An antibody Fv against a polymerase nucleotidyl transferase domain

The starting design was an antibody Fv that sat across a helix and the following loop of a polymerase nucleotidyl transferase domain-containing protein. All structures and binding effects described here were computed, not measured.

Target sequence: MDKEGLRQFKGEVSKGHDISKLILFGSTARGRYNKESDVDLILVGNEFKDKSILKRPVDFYLEWNLDMPVDFICFTPEEFEEKSKHIGIVSEALKEGIEI

Starting Fv, numbered sequentially along each chain: VH: EVQLQESGPSLVKPSQTLSLTCSVTGDSIHIYAWSWIRKFPGNKLEYMGYILGKIGPIYHPSLKSRISITRDTSKNQHYLQLSSVTTEDTATYYCANINRAYWGEGTLVTVSA VL: DIVLTQSPATLSVTPGDSVSLSCRASQSEDDFKHWYQQKSHESPRLLIKYTSTRLSGIPSRFSGSGSGTDFTLSINSVETEDFGMYFCQQRVRGQLTFGGGTKLEIK

This is the structural model for those sequences.
């Protein structure tokens, strides 16, 4: 698990994107991974409010530079706050994830 | 170290399909965005499209009706097919990793009768 | 469609000169320009990301700036290895576009 690499990624994308949170979750956050395991990431940012769910992660996939497969789930701050109130992927990430 | 190498025919006749292969060593093609770019006579560059992780290919709108970018992760290769070529498709074709800005050496493809 | 217009098309200079290469976008909806160098018989090399961020290993004589529709690559004290083509490039909504290029050549 390369947390310093994730911090560098967050720093780089924040130069060109309105991102307020990057959260590592899933099996990789719990330390259960190998080279073929996906890194599961939540991105929170205002720039997503005008994008469909499928289009939100495209720029971040293009900027990904760590040597691991990645999955992004992207929320606006408002969506993230709302979903944090219910059982689901956001509340689980807040309990077991690592904010970068 | 990462290496990308384009391969395929150097001469294609009009109306045929141009098929190129990009062979990648040193990185896994299922991780990043892998693209095809071409350089026309006169030094103009055009991104043709890329294949991106689990999302699949994203093509330049002007080529969408005649382009296909696919991959074979077991061979660590990705492929370009461009159908119905004309002499205006004559160019040097590059494969590239968008994320880390690695490029192949390029291969000149001439479309001529 | 966003068009990137680079000027001048050709810039002839003596080593030691300082130069600026212009890239103008037809619309101001994108805030980032990336800059590539392509020397004769070589593949393009990325110099600058996000308008002003120089990649590791790129000499400090290269710098990028700009906002809105007007963007500049500056080269302080051109060296002989700097001659070649320079392209600006942008990415908007997943579409990647190159400018027409500026050729930097020896006077």
């Amino acid at each position: 698990m390369d947390k310093e690499g994730l911090r560098q990624f967050k720093g780089e994308v924040s130069k060109g994107h309105d991102i307020s949170k990057l959260i590592l979750f899933g099996s990789t956050a719990r330390g259960r991974y190998n080279k073929e395991s996906d890194v599961d990431l939540i991105l929170v940012g205002n720039e997503f409010k005008d994008k469909s769910i499928l289009k939100r992660p495209v720029d971040f996939y293009l900027e990904w530079n760590l040597d691991m497969p990645v999955d992004f789930i992207c929320f606006t701050p408002e969506e993230f706050e709302e979903k944090s109130k219910h059982i689901g992927i956001v509340s689980e990430a807040l309990k077991e994830g690592i904010e970068i | 170290e990462v290496q990308l190498q384009e391969s395929g025919p150097s001469l294609v006749k009009p109306s045929q399909t141009l098929s190129l292969t990009c062979s990648v060593t040193g990185d896994s093609i299922h991780i990043y965005a892998w693209s095809w770019i071409r350089k026309f006579p006169g030094n103009k560059l055009e991104y043709m499209g890329y294949i991106l992780g689990k999302i699949g290919p994203i093509y330049h709108p002007s080529l969408k009706s005649r382009i296909s970018i696919t991959r074979d992760t077991s061979k660590n290769q990705h492929y370009l097919q461009l159908s119905s070529v004309t002499t205006e498709d004559t160019a040097t074709y590059y494969c590239a990793n968008i994320n880390r800005a690695y490029w192949g050496e390029g291969t000149l493809v001439t479309v001529s009768a | 469609d966003i068009v990137l217009t680079q000027s001048p098309a050709t810039l002839s200079v003596t080593p030691g000169d300082s130069v600026s290469l212009s890239c103008r976008a037809s619309q101001s909806e994108d805030d980032f320009k990336h800059w590539y160098q392509q020397k004769s018989h070589e593949s393009p090399r990325l110099l600058i990301k996000y308008t002003s961020t120089r990649l590791s290993g790129i000499p400090s004589r290269f710098s990028g700036s700009g906002s809105g529709t007007d963007f500049t690559l500056s080269i302080n004290s051109v060296e002989t290895e700097d001659f070649g083509m320079y392209f600006c490039q942008q990415r908007v909504r997943g579409q990647l576009t190159f400018g027409g290029g500026t050729k930097l050549e020896i006077k």

Heavy-chain Y50, L52, I55, I58 and I98 covered the target's hydrophobic V58, Y61 and L62. Heavy-chain N99 hydrogen-bonded to the backbone at the helix end, while I31 and Y32 lay along the loop from target W64 to P69. Heavy-chain K54 paired with target D38 and D71, and light-chain R91 with D59 and E63. This design was the first template, the running best on which mutations were made.

The first step combined heavy-chain H30S and G53H with light-chain F32L, and modeling suggested that the binder gained affinity. S30 gave up a marginal contact with target P69, H53 brushed Y61 and V70, and the smaller L32 kept G16 but left K15. Light-chain Y50 also picked up target E12. No single mutation could be credited, and all three entered the template.

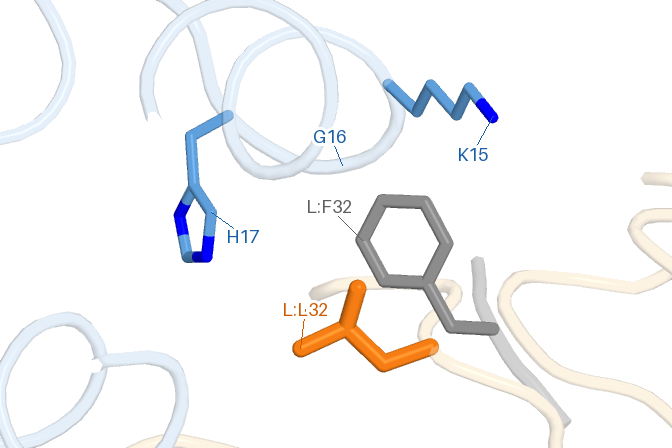
Light-chain F32L near target K15, G16 and H17, with the old side chain gray, the new one orange and target residues blue. Throughout, dashed lines are the polar contacts of just the one model drawn; the text follows the consensus of the predictions, so the two can differ.

With heavy-chain I31T and light-chain R91S, predicted affinity seemed about the same as the template's. T31 kept target P69 but lost M68, and S91 gave up the salt bridges to D59 and E63. New contacts from light-chain D30 and D31 to target G16 and K15 may have compensated. The template stayed as it was.

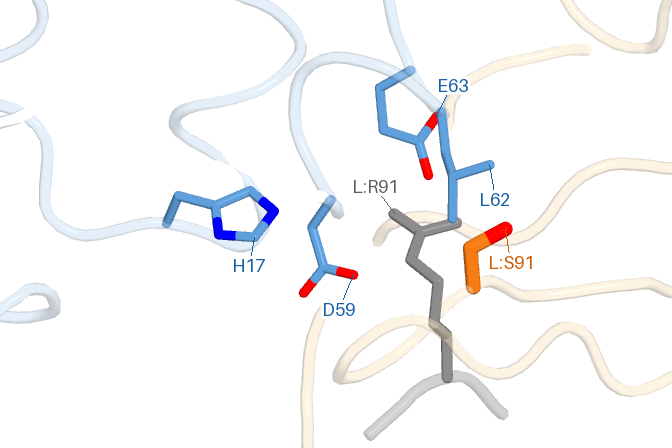
Light-chain R91S with target H17, D59, L62 and E63.

The model suggested that heavy-chain Y32H with light-chain L32H left affinity lower than before. Both histidines hydrogen-bonded to target backbone, so the mutated sites offered little explanation. Nearby, however, heavy-chain I98 lost target L62 and N99 loosened its hold on Y61 and W64, which may have outweighed the new bonds. Neither mutation was kept.

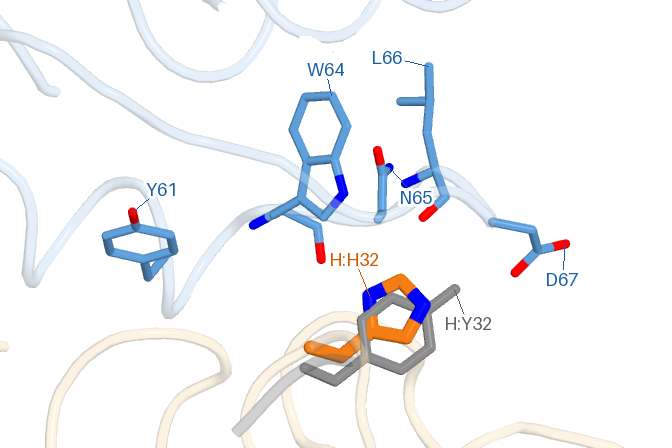
Heavy-chain Y32H with target Y61, W64, N65, L66 and D67.

With heavy-chain Y50M and N99Y plus light-chain Y50N, the binder was predicted to hold the target far less firmly. The original residues had gripped target L62, the backbone at the helix end and E63, respectively. The variant could not be placed reliably, so the damage could not be apportioned, and it was dropped.

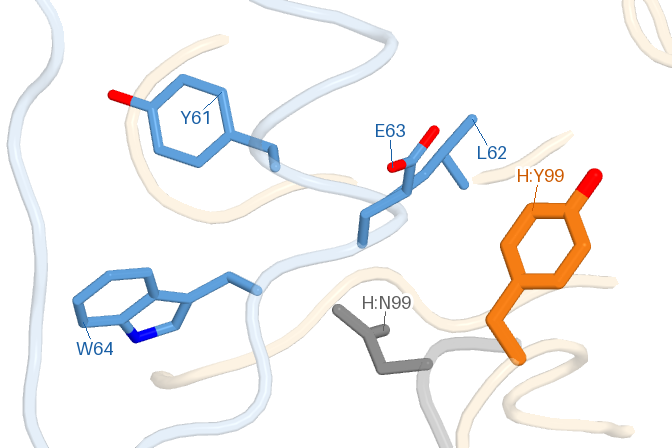
Heavy-chain N99Y with target Y61, L62, E63 and W64.

As a variant of the template, heavy-chain R100K was a stronger predicted binder. The arginine in CDR-H3 had hydrogen-bonded to the backbone of target N65, whereas the lysine kept the charge but only grazed that residue. The contacts did not explain the gain. K100 was carried forward.

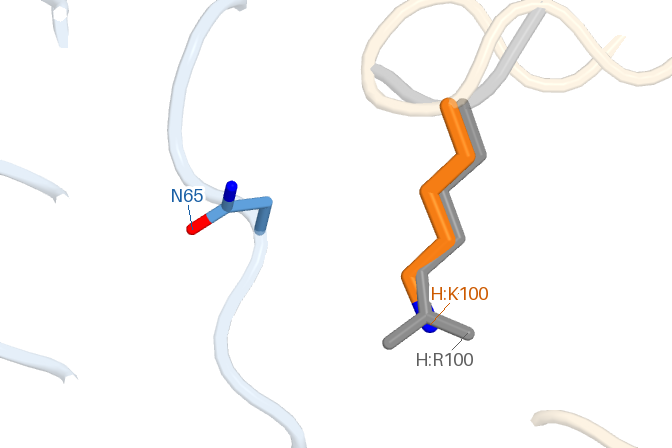
Heavy-chain R100K beside target N65.

By the model's reckoning, the variant with heavy-chain I31S and N99M was a much weaker binder than the template. Serine removed the hydrophobic side chain lying on target M68 and P69, and methionine put a long chain where a short amide had met the backbone. No dependable binding mode emerged, and the pair was discarded.

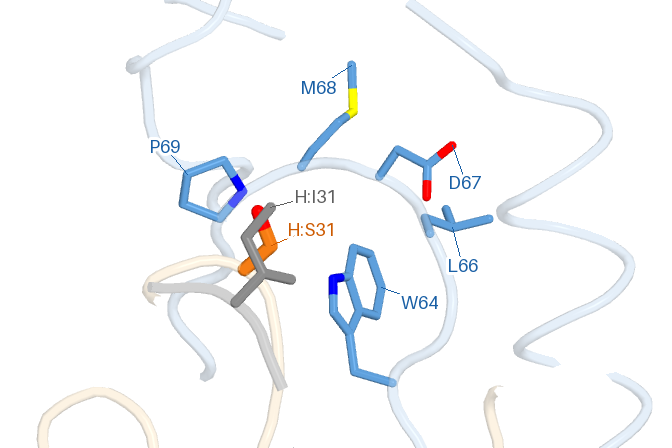
Heavy-chain I31S with target W64, L66, D67, M68 and P69.

Modeling suggested that, upon heavy-chain G56R with light-chain D31K and V92K, the binder lost affinity. R56 and K31, like their predecessors, found no lasting partner, and K92 only skimmed target G16, H17 and D59. The backbone of light-chain R93 and G94 gained hydrogen bonds to D59, but heavy-chain N99 and light-chain R91 came off target L62, a possible cause of the loss. The template was unchanged.

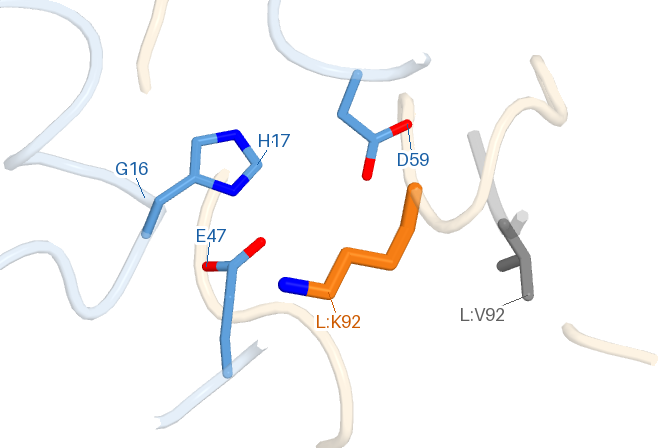
Light-chain V92K with target G16, H17, E47 and D59.

Heavy-chain N99D alone seemingly left predicted affinity far below the template's, and the model could not settle on a complex. The asparagine had bonded to the backbone of target Y61, L62 and W64. Aspartate is similar in size, but its negative charge was probably repelled by the exposed carbonyls at the helix end and by nearby E63. It was not retained.

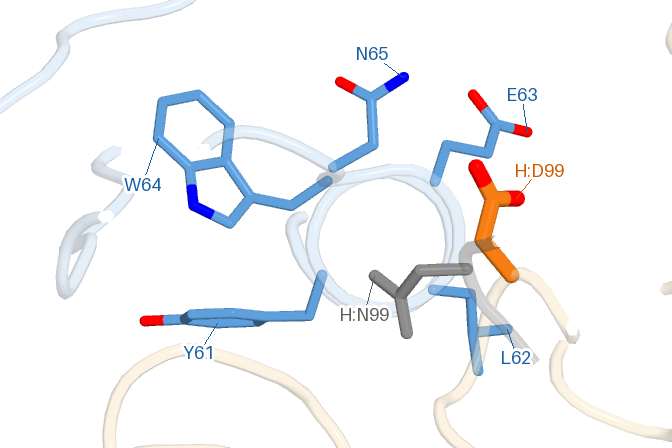
Heavy-chain N99D with target Y61, L62, E63, W64 and N65.

The model suggested that heavy-chain Y32L and I58V with light-chain Y50F lowered affinity. L32 kept only target W64, losing the packing on N65 and L66 and the backbone hydrogen bond. The shortened heavy-chain V58 fell out of contact, and F50, lacking a hydroxyl, could not hydrogen-bond to target E63. Any of these losses could have mattered, and the set was left behind.

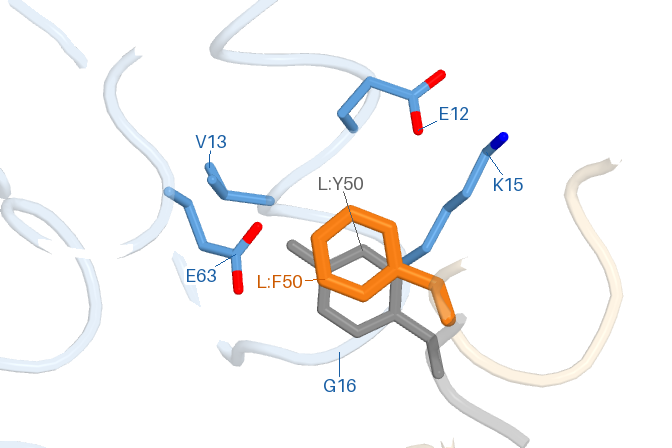
Light-chain Y50F with target E12, V13, K15, G16 and E63.

With heavy-chain N99P and light-chain R91S, the modeled binder held the target about as firmly. Proline gave up the asparagine's hydrogen bonds but packed against target E63, W64 and N65, and heavy-chain A33 reached L62. S91 traded its salt bridges for a hydrogen bond to target D59. Compact, uncharged packing could apparently stand in for the amide, though the template stayed unchanged.

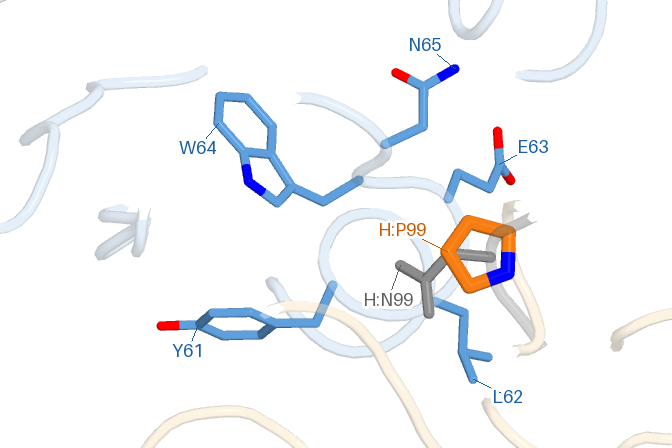
Heavy-chain N99P with target Y61, L62, E63, W64 and N65.

As a variant of the template, light-chain R91K was predicted to be about equally effective. Lysine kept the salt bridge to target E63 and lost the one to D59, suggesting that the latter contributed little. The arginine stayed.

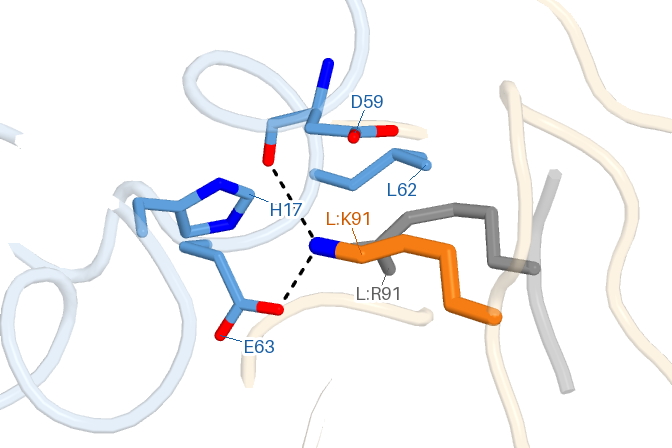
Light-chain R91K with target H17, D59, L62 and E63.

By the model's reckoning, heavy-chain I98V was about as good a binder as the template. Valine still rested on target L62, so the extra carbon of isoleucine appeared dispensable. I98 remained.

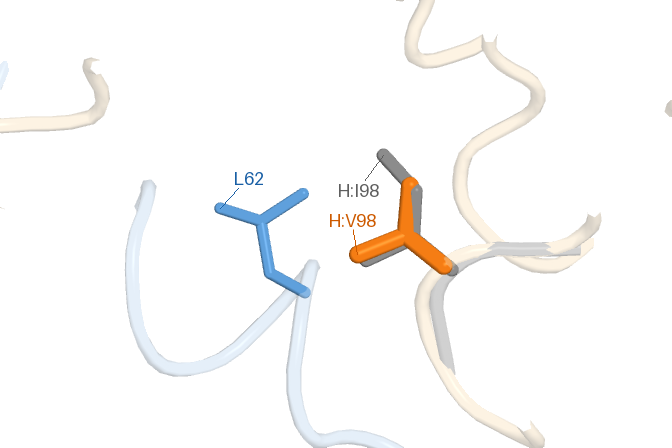
Heavy-chain I98V beside target L62.

Modeling suggested that, upon light-chain T53Q, the binder roughly retained its affinity. This CDR-L2 position lay at the rim, where threonine brushed target E12 and K15 and glutamine only K15. Light-chain Y50 lost its hydrogen bond to target E63 without evident cost. The mutation was not adopted.

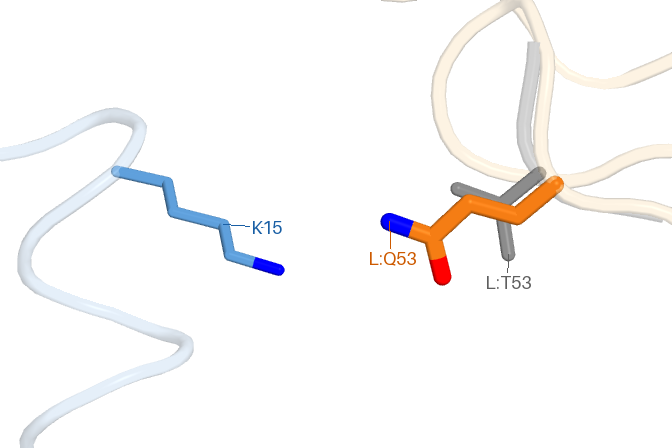
Light-chain T53Q beside target K15, with the old binder laid onto the new pose.

With heavy-chain N99P and light-chain V92K, predicted affinity seemed higher than the template's. P99 again packed on target E63, W64 and N65, with heavy-chain A33 on L62. Where valine had made no stable contact, K92 hydrogen-bonded to the backbone of target G16 and lay against H17. Light-chain R93 and G94 again bonded to target D59 through their backbone, although R91 left L62. Neither mutation had been tested alone, so the credit went to the pair, which joined the template.

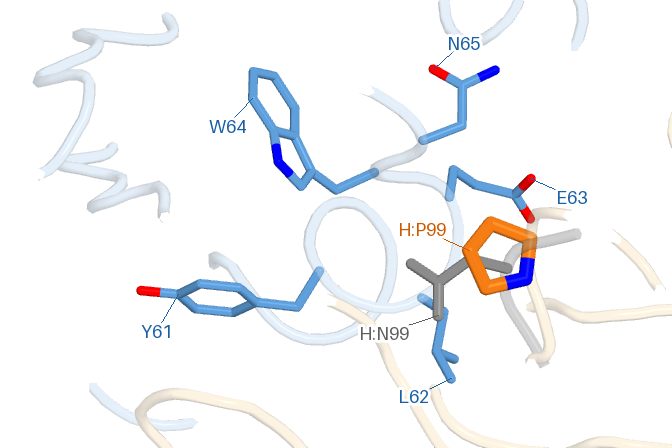
Heavy-chain N99P with target Y61, L62, E63, W64 and N65.

The model suggested that heavy-chain Y32G with light-chain R91S and R93Q left affinity lower. Glycine removed the ring that had covered target W64 to L66 and bonded to L66 and D67. S91 lost the E63 salt bridge, Q93 lost the backbone bond to D59, and light-chain K92 let go of G16. A new salt bridge from heavy-chain K100 to target D67 apparently could not compensate, and the template stood.

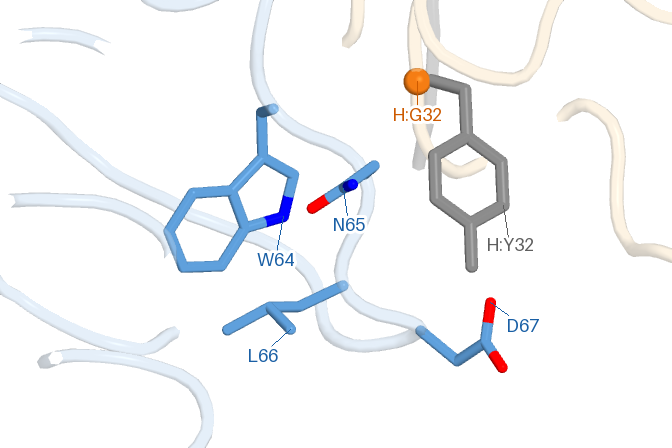
Heavy-chain Y32G with target W64, N65, L66 and D67.

With heavy-chain I31T and light-chain R91S on this newer template, the binder was predicted to hold the target less firmly. T31 again lost target M68, S91 lost E63, and heavy-chain Y32 shifted from N65 and L66 toward M68. The same pair had been neutral earlier, when light-chain D30 and D31 gained contacts. Those gains did not recur, which may explain the difference. The pair was not kept.

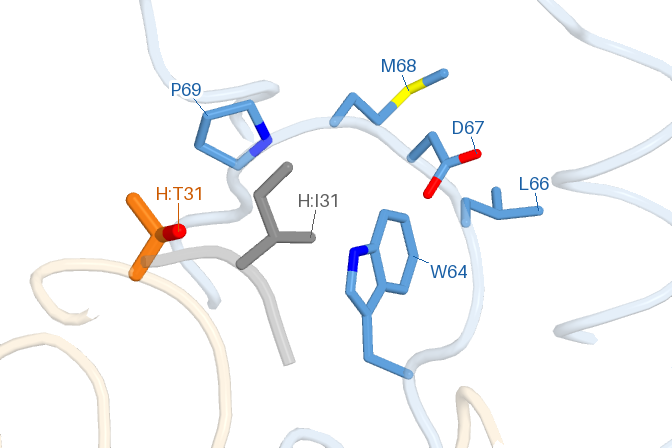
Heavy-chain I31T with target W64, L66, D67, M68 and P69.

The best design overall carried heavy-chain H30S, G53H, N99P and R100K with light-chain F32L and V92K. It was predicted to bind far better than the start, with a confidently modeled interface.

Final Fv: VH: EVQLQESGPSLVKPSQTLSLTCSVTGDSISIYAWSWIRKFPGNKLEYMGYILHKIGPIYHPSLKSRISITRDTSKNQHYLQLSSVTTEDTATYYCANIPKAYWGEGTLVTVSA VL: DIVLTQSPATLSVTPGDSVSLSCRASQSEDDLKHWYQQKSHESPRLLIKYTSTRLSGIPSRFSGSGSGTDFTLSINSVETEDFGMYFCQQRKRGQLTFGGGTKLEIK

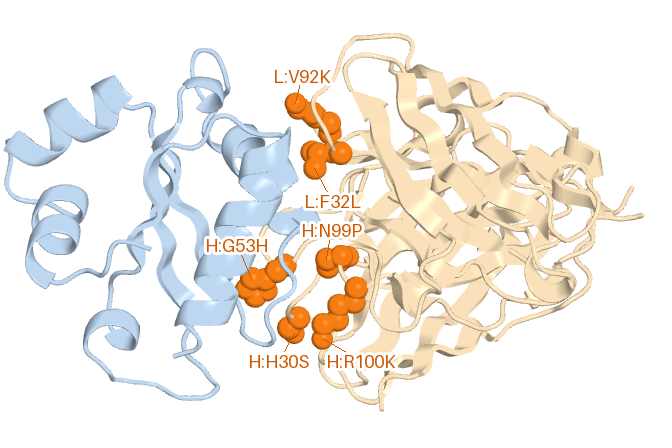
The whole final complex, with the target pale blue, the binder pale orange and side chains that differ from the start as orange spheres.

Against this target, the predictions favored hydrophobic cover over V58, Y61 and especially L62, supplied by heavy-chain A33, Y50, L52, I55, I58 and I98, with valine tolerated at 98. At the helix end, they favored a compact, uncharged heavy-chain residue 99, either asparagine or proline. Aspartate there was very costly, as were the combinations containing tyrosine or methionine. Along the target's loop, the best design kept heavy-chain I31 and Y32, and every variant replacing that tyrosine fared worse, though always alongside other mutations. Lysine was preferred to arginine at heavy-chain 100.

Around this core, the favored design met the target's acids with heavy-chain K54 at D38, light-chain K49 at E12, light-chain Y50 and R91 at E63, and CDR-L3 backbone at D59. Light-chain 91 accepted lysine, whereas serine was tolerated only in combinations on earlier templates. Light-chain K92, reaching target G16 and H17, was favored together with heavy-chain P99, but not alongside added positive charges that found no partner.